User: The target is L-2-amino-thiazoline-4-carboxylic acid hydrolase: MAYEHVHKDFHGALSFALQFLSDRYGRGEMEGYLRQVAREIYGPLRKRLRQEGLKALEEHWRKVFTLEGAEEGRDFTLSYEEGALVLRVRRCPAVHHIKERGYKLAEDFCESTRVVNEGICRPVGYDCSVDYERGAGRCVQRFWREG

The starting design is an 80-residue minibinder: MRKFLEILNSPGFSEEAKAKLALAVLFLRQAAINGLDLDEINALEFVDEALKSELSEEEKEEIREALREVKEEIKKDPAF

Structure prediction before any mutation:
């Protein structure tokens, strides 16, 4: 499959790279890479989470999904339910672009979300979960303060 | 931008080189979203440590050129 557009086709290249990393070095090494990403570049968000609470995550995820072309309401929602921030993704822009272009979706593509979320949250006393069905392009992510 | 696509589409680059390029671009994009200074980030070296592999010096230089182009595009348009 030829890559024709840097942003649009980047998701396909990323999917390939995650699968390559897992195949070549094992899932543990792929997850280790993702934890290092969370450690090295999410420091500012982690600091905001510590200082401002879940509002920091709400603002961050709204920014990220909007930058990827998702429309709040239609494609995703952010709400608070029983003290947890809940991100409901009805149409993941990355997974849908990968599938629309015919690229192979990495087996553990959505695990990258869980691993990065944990790396952001757990060092500062928060926890999270990600519920998804492989390949569906939908998920529910939850974030809450540990007691 | 142009170099990024050239490398990804070229049969002359290994799958490992293409994977490292994609991972480095991810690192740059996420760093920009998080407000980090892209000029202080060595994305290739970061990714190279994760893969525990050797790229040729030619592959590394081509990847560095591609990353310079991507970095400039991200500065112009963070939604890049």
């Amino acid at each position: 499959m030829a890559y024709e557009h840097v942003h649009k086709d980047f998701h396909g290249a990323l999917s390939f790279a995650l699968q390559f990393l897992s195949d070549r070095y094992g899932r543990g090494e792929m997850e280790g890479y993702l934890r290092q990403v969370a450690r090295e570049i999410y420091g500012p968000l982690r600091k905001r989470l510590r200082q401002e609470g879940l509002k920091a995550l709400e603002e961050h995820w709204r920014k990220v999904f909007t930058l990827e072309g998702a429309e709040e309401g239609r494609d995703f929602t952010l709400s608070y339910e029983e003290g947890a921030l809940v991100l409901r993704v009805r149409r993941c822009p990355a997974v849908h672009h990968i599938k629309e272009r015919g690229y192979k979706l990495a087996e553990d593509f959505c695990e990258s979300t869980r691993v990065v979320n944990e790396g952001i949250c757990r060092p500062v006393g928060y926890d999270c979960s990600v519920d998804y069905e492989r390949g569906a392009g939908r998920c529910v992510q939850r974030f809450w303060r540990e007691g | 931008m142009r170099k990024f696509l050239e490398i990804l589409n070229s049969p002359g680059f290994s799958e490992e080189a293409k994977a490292k390029l994609a991972l480095a671009v991810l690192f740059l994009r996420q760093a920009a979203i998080n407000g980090l200074d892209l000029d202080e980030i060595n994305a290739l070296e970061f990714v190279d440590e994760a893969l525990k592999s050797e790229l040729s010096e030619e592959e590394k230089e081509e990847i560095r050129e591609a990353l310079r182009e991507v970095k400039e595009e991200i500065k112009k348009d963070p939604a890049f």

Where do they meet?

Expert: The binder's second helix lies along a largely hydrophobic target surface that includes Phe10, Phe16, Phe20, Tyr33 and Ile41. Its first helix meets the target's N-terminal loop, and its third sits beside target residues 33 to 40. All structures here are computed, so every effect on binding is a prediction, not a measurement.

User: What happens with serine in place of the binder's Glu16 and arginine in place of Phe46?

Expert: Glu16, in the second helix, touches target Phe20, Arg24 and Tyr25; Phe46, in the third, covers target Tyr33, Gln36, Val37 and Glu40. The candidate is predicted to be neutral. Ser16 keeps only Phe20, while Arg46 forms a salt bridge with Glu40, perhaps offsetting the losses. The start remains the baseline.

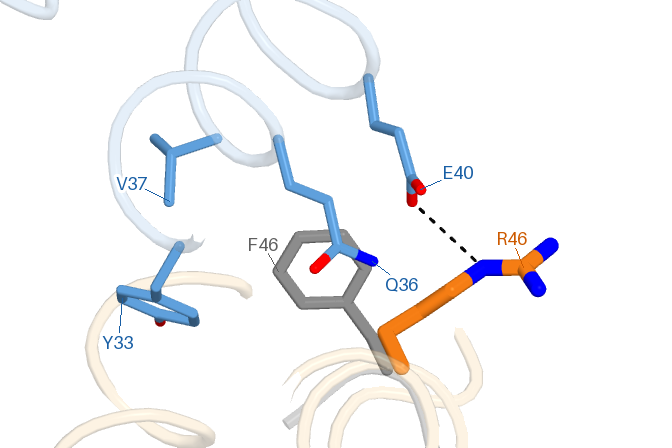
Arginine (orange) in place of Phe46 (gray), with target Tyr33, Gln36, Val37 and Glu40 in blue. Throughout, dashed lines are the polar contacts of just the one model drawn; the text counts only contacts that most of the models share.

User: And arginine in place of Leu5, with phenylalanine in place of Ala19?

Expert: Leu5, in the first helix, meets target Tyr3, Glu4 and Val6; Ala19, in the second, nestles against target Phe16, Ala17 and Phe20. This candidate is far less likely to bind, by the model. No reliable bound arrangement emerges. Crowding at position 19 is plausible, but either change could be responsible.

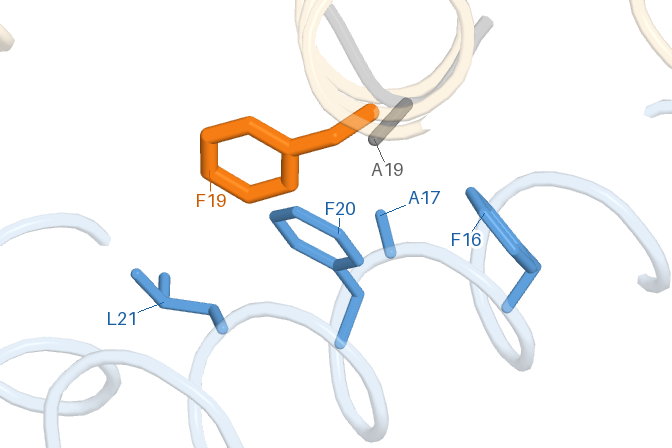
Phenylalanine in place of Ala19, with target Phe16, Ala17, Phe20 and Leu21.

User: What about tryptophan in place of Gln30 and methionine in place of Ser53?

Expert: Second-helix Gln30 touches target Ile41 and hydrogen-bonds to Tyr42; loop residue Ser53 grazes target Tyr25. The predicted effect is neutral. Trp30 contacts target Val37, Ile41, Tyr42 and Val116, and Met53 rests on Tyr25. Added packing may merely repay the lost hydrogen bond.

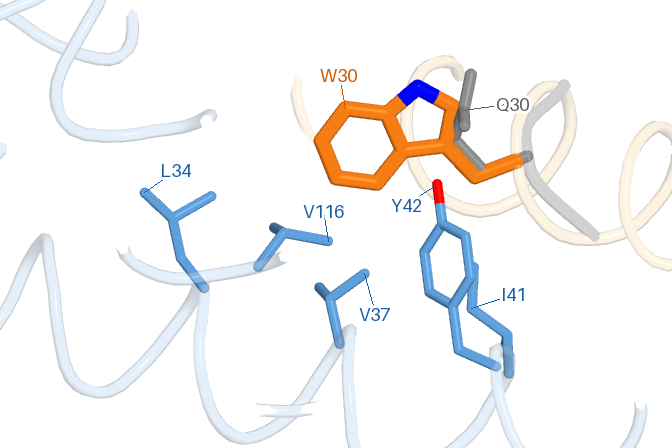
Tryptophan in place of Gln30, with target Val37, Ile41, Tyr42 and Val116.

User: Methionine in place of Leu8, and asparagine in place of Leu26?

Expert: First-helix Leu8 touches target Tyr3 and Ala13; second-helix Leu26 touches target Phe10 and Leu14. The pair is predicted to boost binding and becomes the baseline. Both replacements keep those partners, and Asn26 adds a hydrogen bond to target Tyr33. That bond or methionine's flexibility may help, but their effects are not separated.

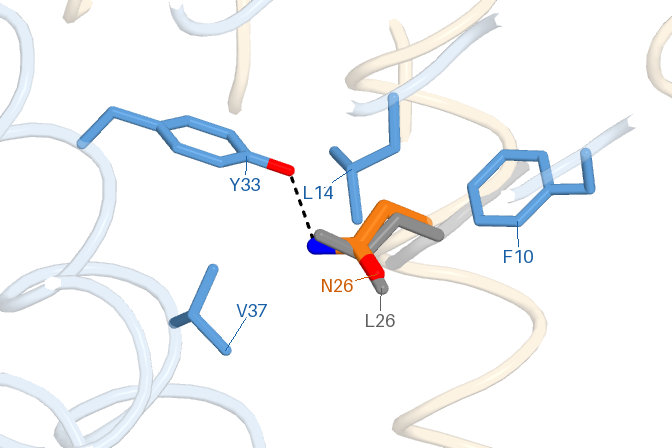
Asparagine in place of Leu26, with target Phe10, Leu14 and Tyr33.

User: How about phenylalanine in place of Leu5 and arginine in place of Glu49?

Expert: Leu5 now lies against target Tyr3, Glu4 and His5, while third-helix Glu49 brushes target Gln36. Predicted binding is about the same. Phe5 shifts to target Val6 and Asp9, and Arg49 hardly reaches target Glu40, suggesting an even exchange of contacts.

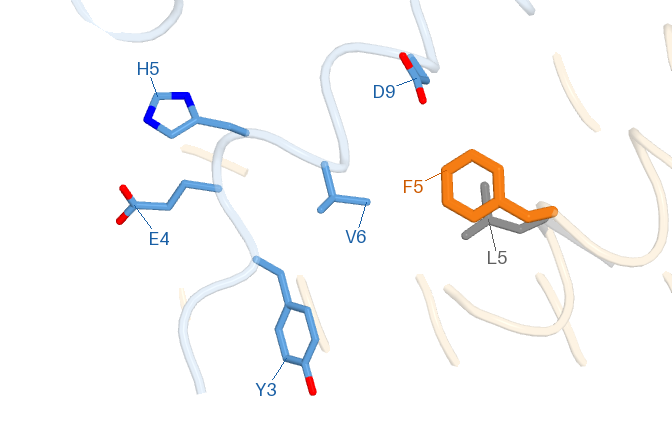
Phenylalanine in place of Leu5, with target Tyr3, Glu4, His5, Val6 and Asp9.

User: Aspartate in place of Glu15, plus valine in place of Leu51?

Expert: Second-helix Glu15 rests on target Phe16 and Phe20, and loop residue Leu51 on target Leu21 and Tyr25. These changes are predicted to be neutral. Asp15 retains both rings, and Val51 trades Tyr25 for target Tyr33, so the shorter side chains apparently cover enough surface.

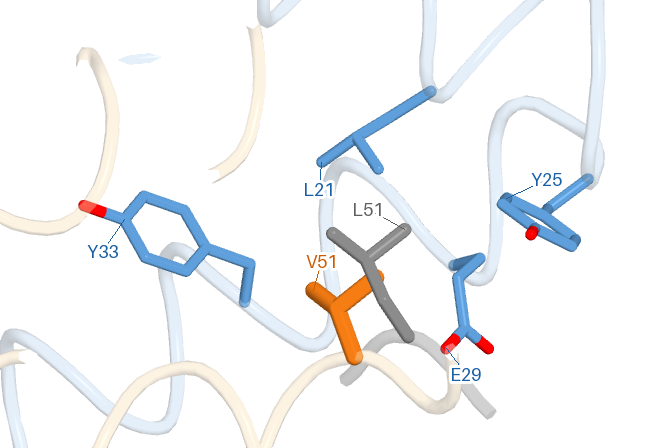
Valine in place of Leu51, with target Leu21, Tyr25 and Tyr33.

User: What follows from phenylalanine in place of Asn26 and lysine in place of Glu49?

Expert: Asn26 touches target Phe10 and Leu14 and bonds to Tyr33; Glu49 skims target Gln36. The candidate is about as likely to bind, by the model. Lys49 has no stable partner, and Phe26 keeps the packing without the hydrogen bond. New contacts from binder Gln30 and Phe46 may compensate.

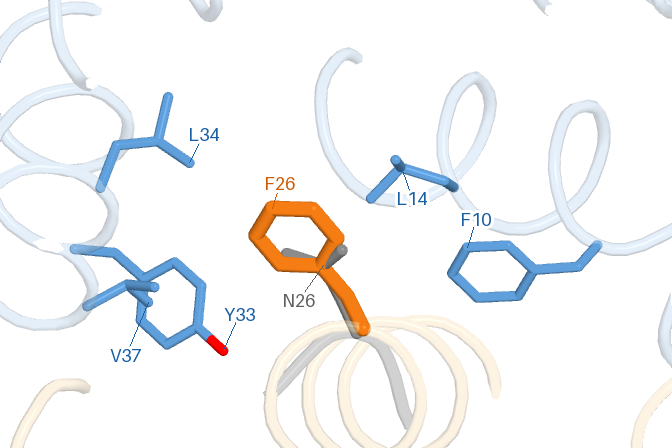
Phenylalanine in place of Asn26, with target Phe10, Leu14 and Tyr33.

User: And phenylalanine in place of Leu5 with serine in place of Glu16?

Expert: Leu5 contacts target residues 3 to 5; Glu16 touches target Phe20 and bonds to Tyr25. The prediction is neutral. Phe5 meets target Tyr3, His5 and Asp9, while Ser16 loses Tyr25, suggesting that this bond is dispensable.

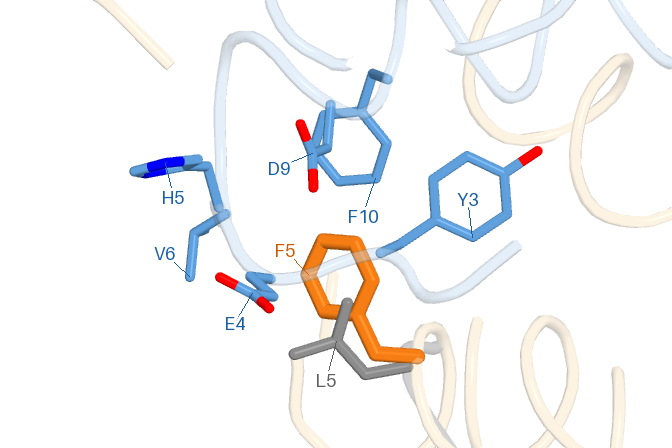
Phenylalanine in place of Leu5, with target Tyr3, His5 and Asp9.

User: Tryptophan in place of Asn34, and threonine in place of Leu51?

Expert: Asn34, late in the second helix, touches target Ile41 and Tyr42; Leu51 touches target Leu21 and Tyr25. This pair is predicted to diminish binding greatly. Trp34 leaves Ile41 and contacts target Tyr42, Pro44, Leu45 and His60, while binder Leu36 loses Pro44. Thr51 meets target Leu21 and Tyr33. The large ring may disturb neighboring packing, or threonine may be too polar.

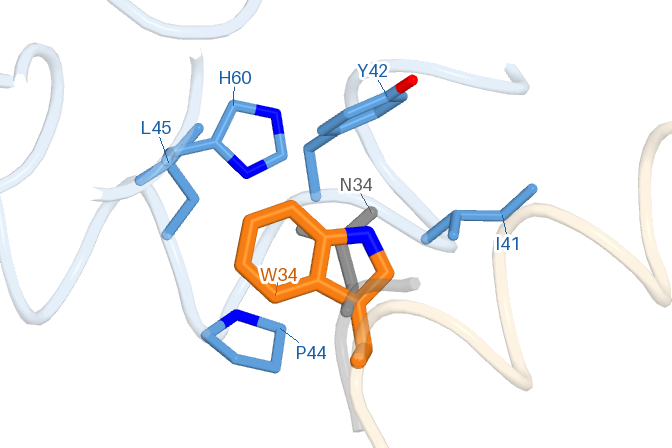
Tryptophan in place of Asn34, with target Ile41, Tyr42, Pro44, Leu45 and His60.

User: What about isoleucine in place of Leu5 and tyrosine in place of Leu23?

Expert: Leu5 sits on target residues 3 to 5; Leu23, midway along the second helix, fits among target Ala17, Leu21 and Tyr33. The candidate is predicted to bind far worse. Ile5 makes no lasting contact, while Tyr23 keeps leucine's partners. Tyrosine may be too bulky there, though the contacts do not establish the cause.

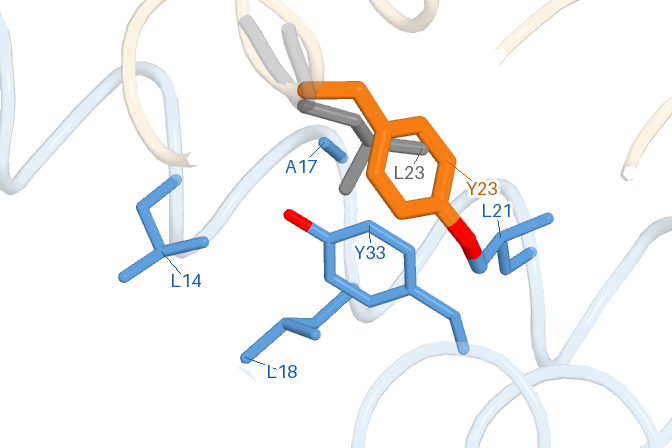
Tyrosine in place of Leu23, with target Ala17, Leu21 and Tyr33.

User: Glutamate in place of Leu5, with isoleucine in place of Glu15?

Expert: Leu5 touches that same target loop, and Glu15 touches target Phe16 and Phe20. The combination is predicted to be neutral. Ile15 keeps both rings while Glu5 disengages, so either leucine's loop contacts matter little or Ile15 makes up for them.

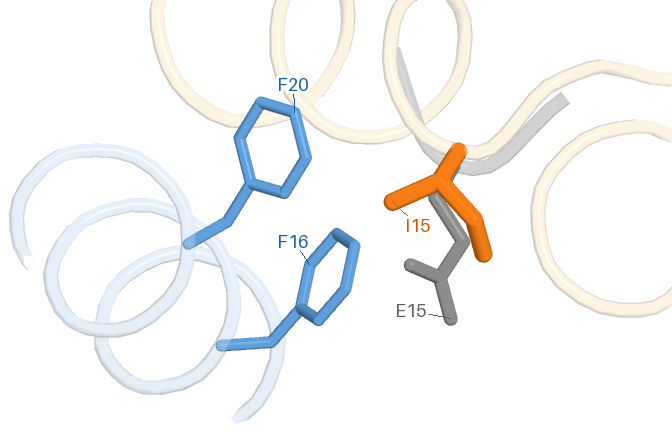
Isoleucine in place of Glu15, with target Phe16 and Phe20.

User: How about glutamine in place of Glu16 and serine in place of Ala79?

Expert: Glu16 meets target Phe20 and Tyr25; Ala79, in the binder's tail, grazes target His7 and Leu67. Modelled binding hardly moves. Gln16 retains Phe20, Ser79 brushes Leu67, and binder Phe80 loses target Val6 and His7. Those tail contacts seem to contribute little.

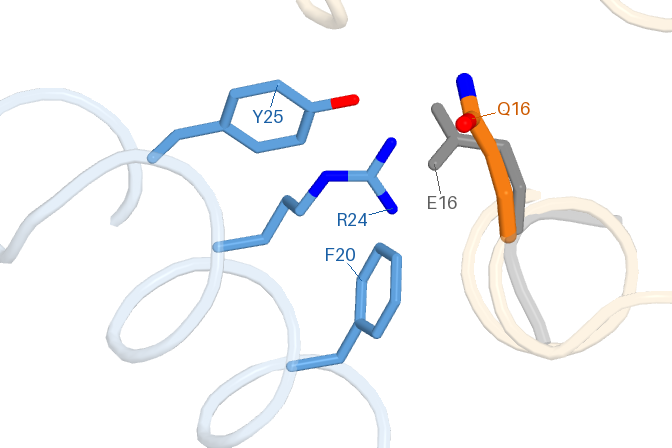
Glutamine in place of Glu16, with target Phe20, Arg24 and Tyr25.

User: Phenylalanine in place of Leu5, and threonine in place of Phe27?

Expert: Leu5 contacts target residues 3 to 5; second-helix Phe27 spans target Tyr33, Gln36, Val37 and Ile41. The changes are predicted to be beneficial, and both join the baseline. Phe5 keeps the loop contacts, Thr27 hydrogen-bonds to Tyr33, and binder Gln30 and Phe46 gain target Val37 and Tyr33, respectively. A smaller residue 27 may let its neighbors settle closer, although no candidate tests it alone.

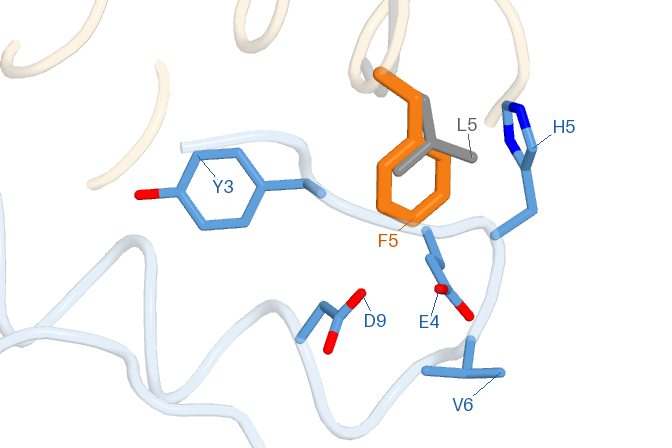
Phenylalanine in place of Leu5, with target Tyr3, Glu4 and His5.

User: And tyrosine in place of Glu16 with isoleucine in place of Leu51?

Expert: In this baseline, Glu16 touches target Phe20, pairs with Arg24 and bonds to Tyr25; Leu51 contacts target Leu21 and Tyr25. Binding is predicted to stay similar. Tyr16 lies against Phe20 and Tyr25, and Ile51 keeps only Leu21. Aromatic packing may substitute for the polar interactions.

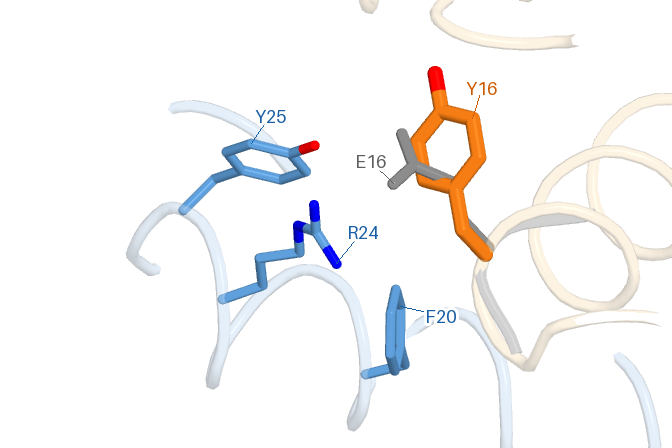
Tyrosine in place of Glu16, with target Phe20, Arg24 and Tyr25.

User: Glutamine in place of Glu49, plus methionine in place of Leu51?

Expert: Glu49 hydrogen-bonds to target Gln36 near the like-charged target Glu40; Leu51 rests on target Leu21 and Tyr25. This candidate is predicted to be neutral. Gln49 preserves the bond without the charge, and Met51 adds target Phe20, while binder Leu23 loses Leu21. Any repulsion relieved is probably minor.

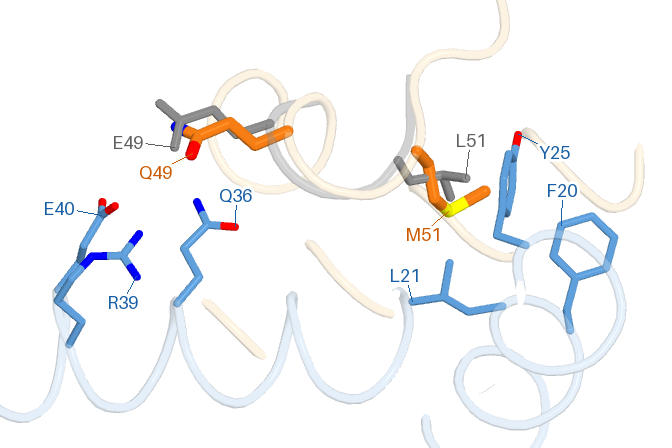
Methionine in place of Leu51 and glutamine in place of Glu49, with target Phe20, Leu21, Tyr25, Gln36 and Glu40.

User: What about leucine in place of Phe4 and asparagine in place of Phe46?

Expert: First-helix Phe4 touches target Phe10; Phe46 covers target Tyr33, Gln36, Val37, Glu40 and Ile41. The pair is predicted to be strongly deleterious. Leu4 keeps Phe10, but Asn46 retains only a backbone hydrogen bond to Gln36. Lost packing is the likely cause; the tolerated Arg46 has a salt bridge and different neighbors.

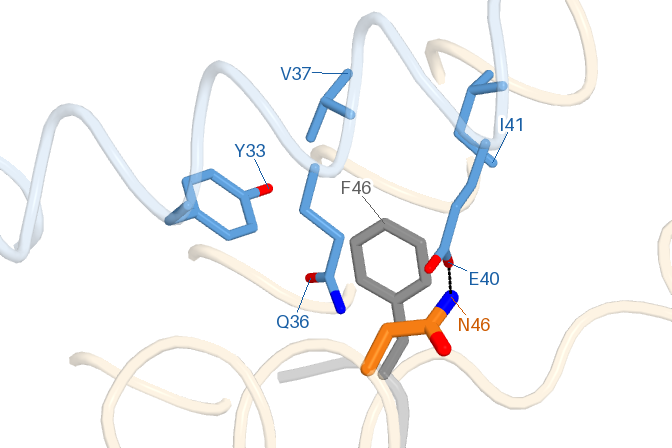
Asparagine in place of Phe46, with target Tyr33, Gln36, Val37, Glu40 and Ile41.

User: Lysine in place of Met8, and tyrosine in place of Phe46?

Expert: Met8 contacts target Tyr3 and Ala13, and Phe46 covers the patch just described. The candidate is predicted to bind worse. Lys8 turns to hydrogen-bond with target Tyr103; Tyr46 bonds to the target backbone at Gln36 and Val37 but loses Tyr33. These polar contacts may not repay the packing lost at either position.

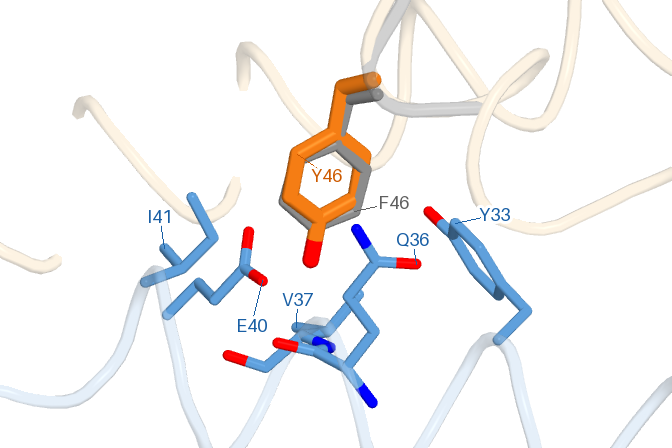
Tyrosine in place of Phe46, with target Tyr33, Gln36 and Val37.

User: Which design comes out best, and what does this target want?

Expert: The baseline carrying Phe5, Met8, Asn26 and Thr27 is predicted to bind far better than the start, with a confidently modelled interface: MRKFFEIMNSPGFSEEAKAKLALAVNTLRQAAINGLDLDEINALEFVDEALKSELSEEEKEEIREALREVKEEIKKDPAF

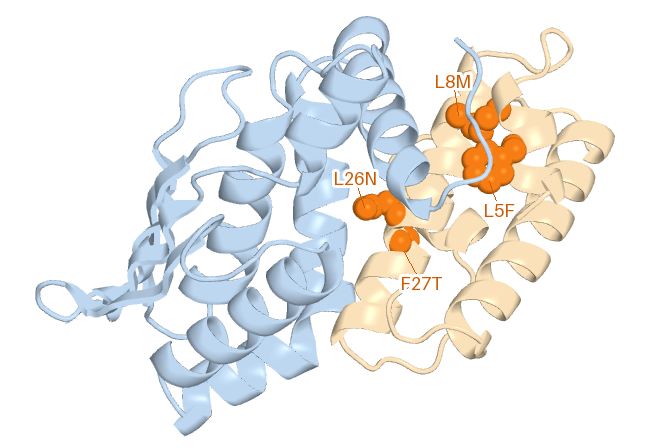
The final complex, with the target pale blue, the binder pale orange and side chains that differ from the start as orange spheres.

User: What should a designer take from it?

Expert: Because the changes come in pairs, single-position preferences are inferences. The predictions favor a closely fitting second helix, with small Ala19 and aliphatic Leu23 against target Ala17, Phe20 and Leu21, and compact, polar Asn26 and Thr27 bonding to target Tyr33, though Phe26 is also tolerated. On either side, they favor hydrophobic Met8 against target Tyr3 and Ala13, and aromatic Phe46 across target Tyr33, Val37 and Ile41.

Binder positions 5, 15, 16 and 49 accept varied side chains, and 51 accepts several hydrophobic ones. The predictions disfavor candidates with large rings at binder positions 19, 23 or 34, and those that trade packing for polar contacts at 8 or 46 once Thr27 is present.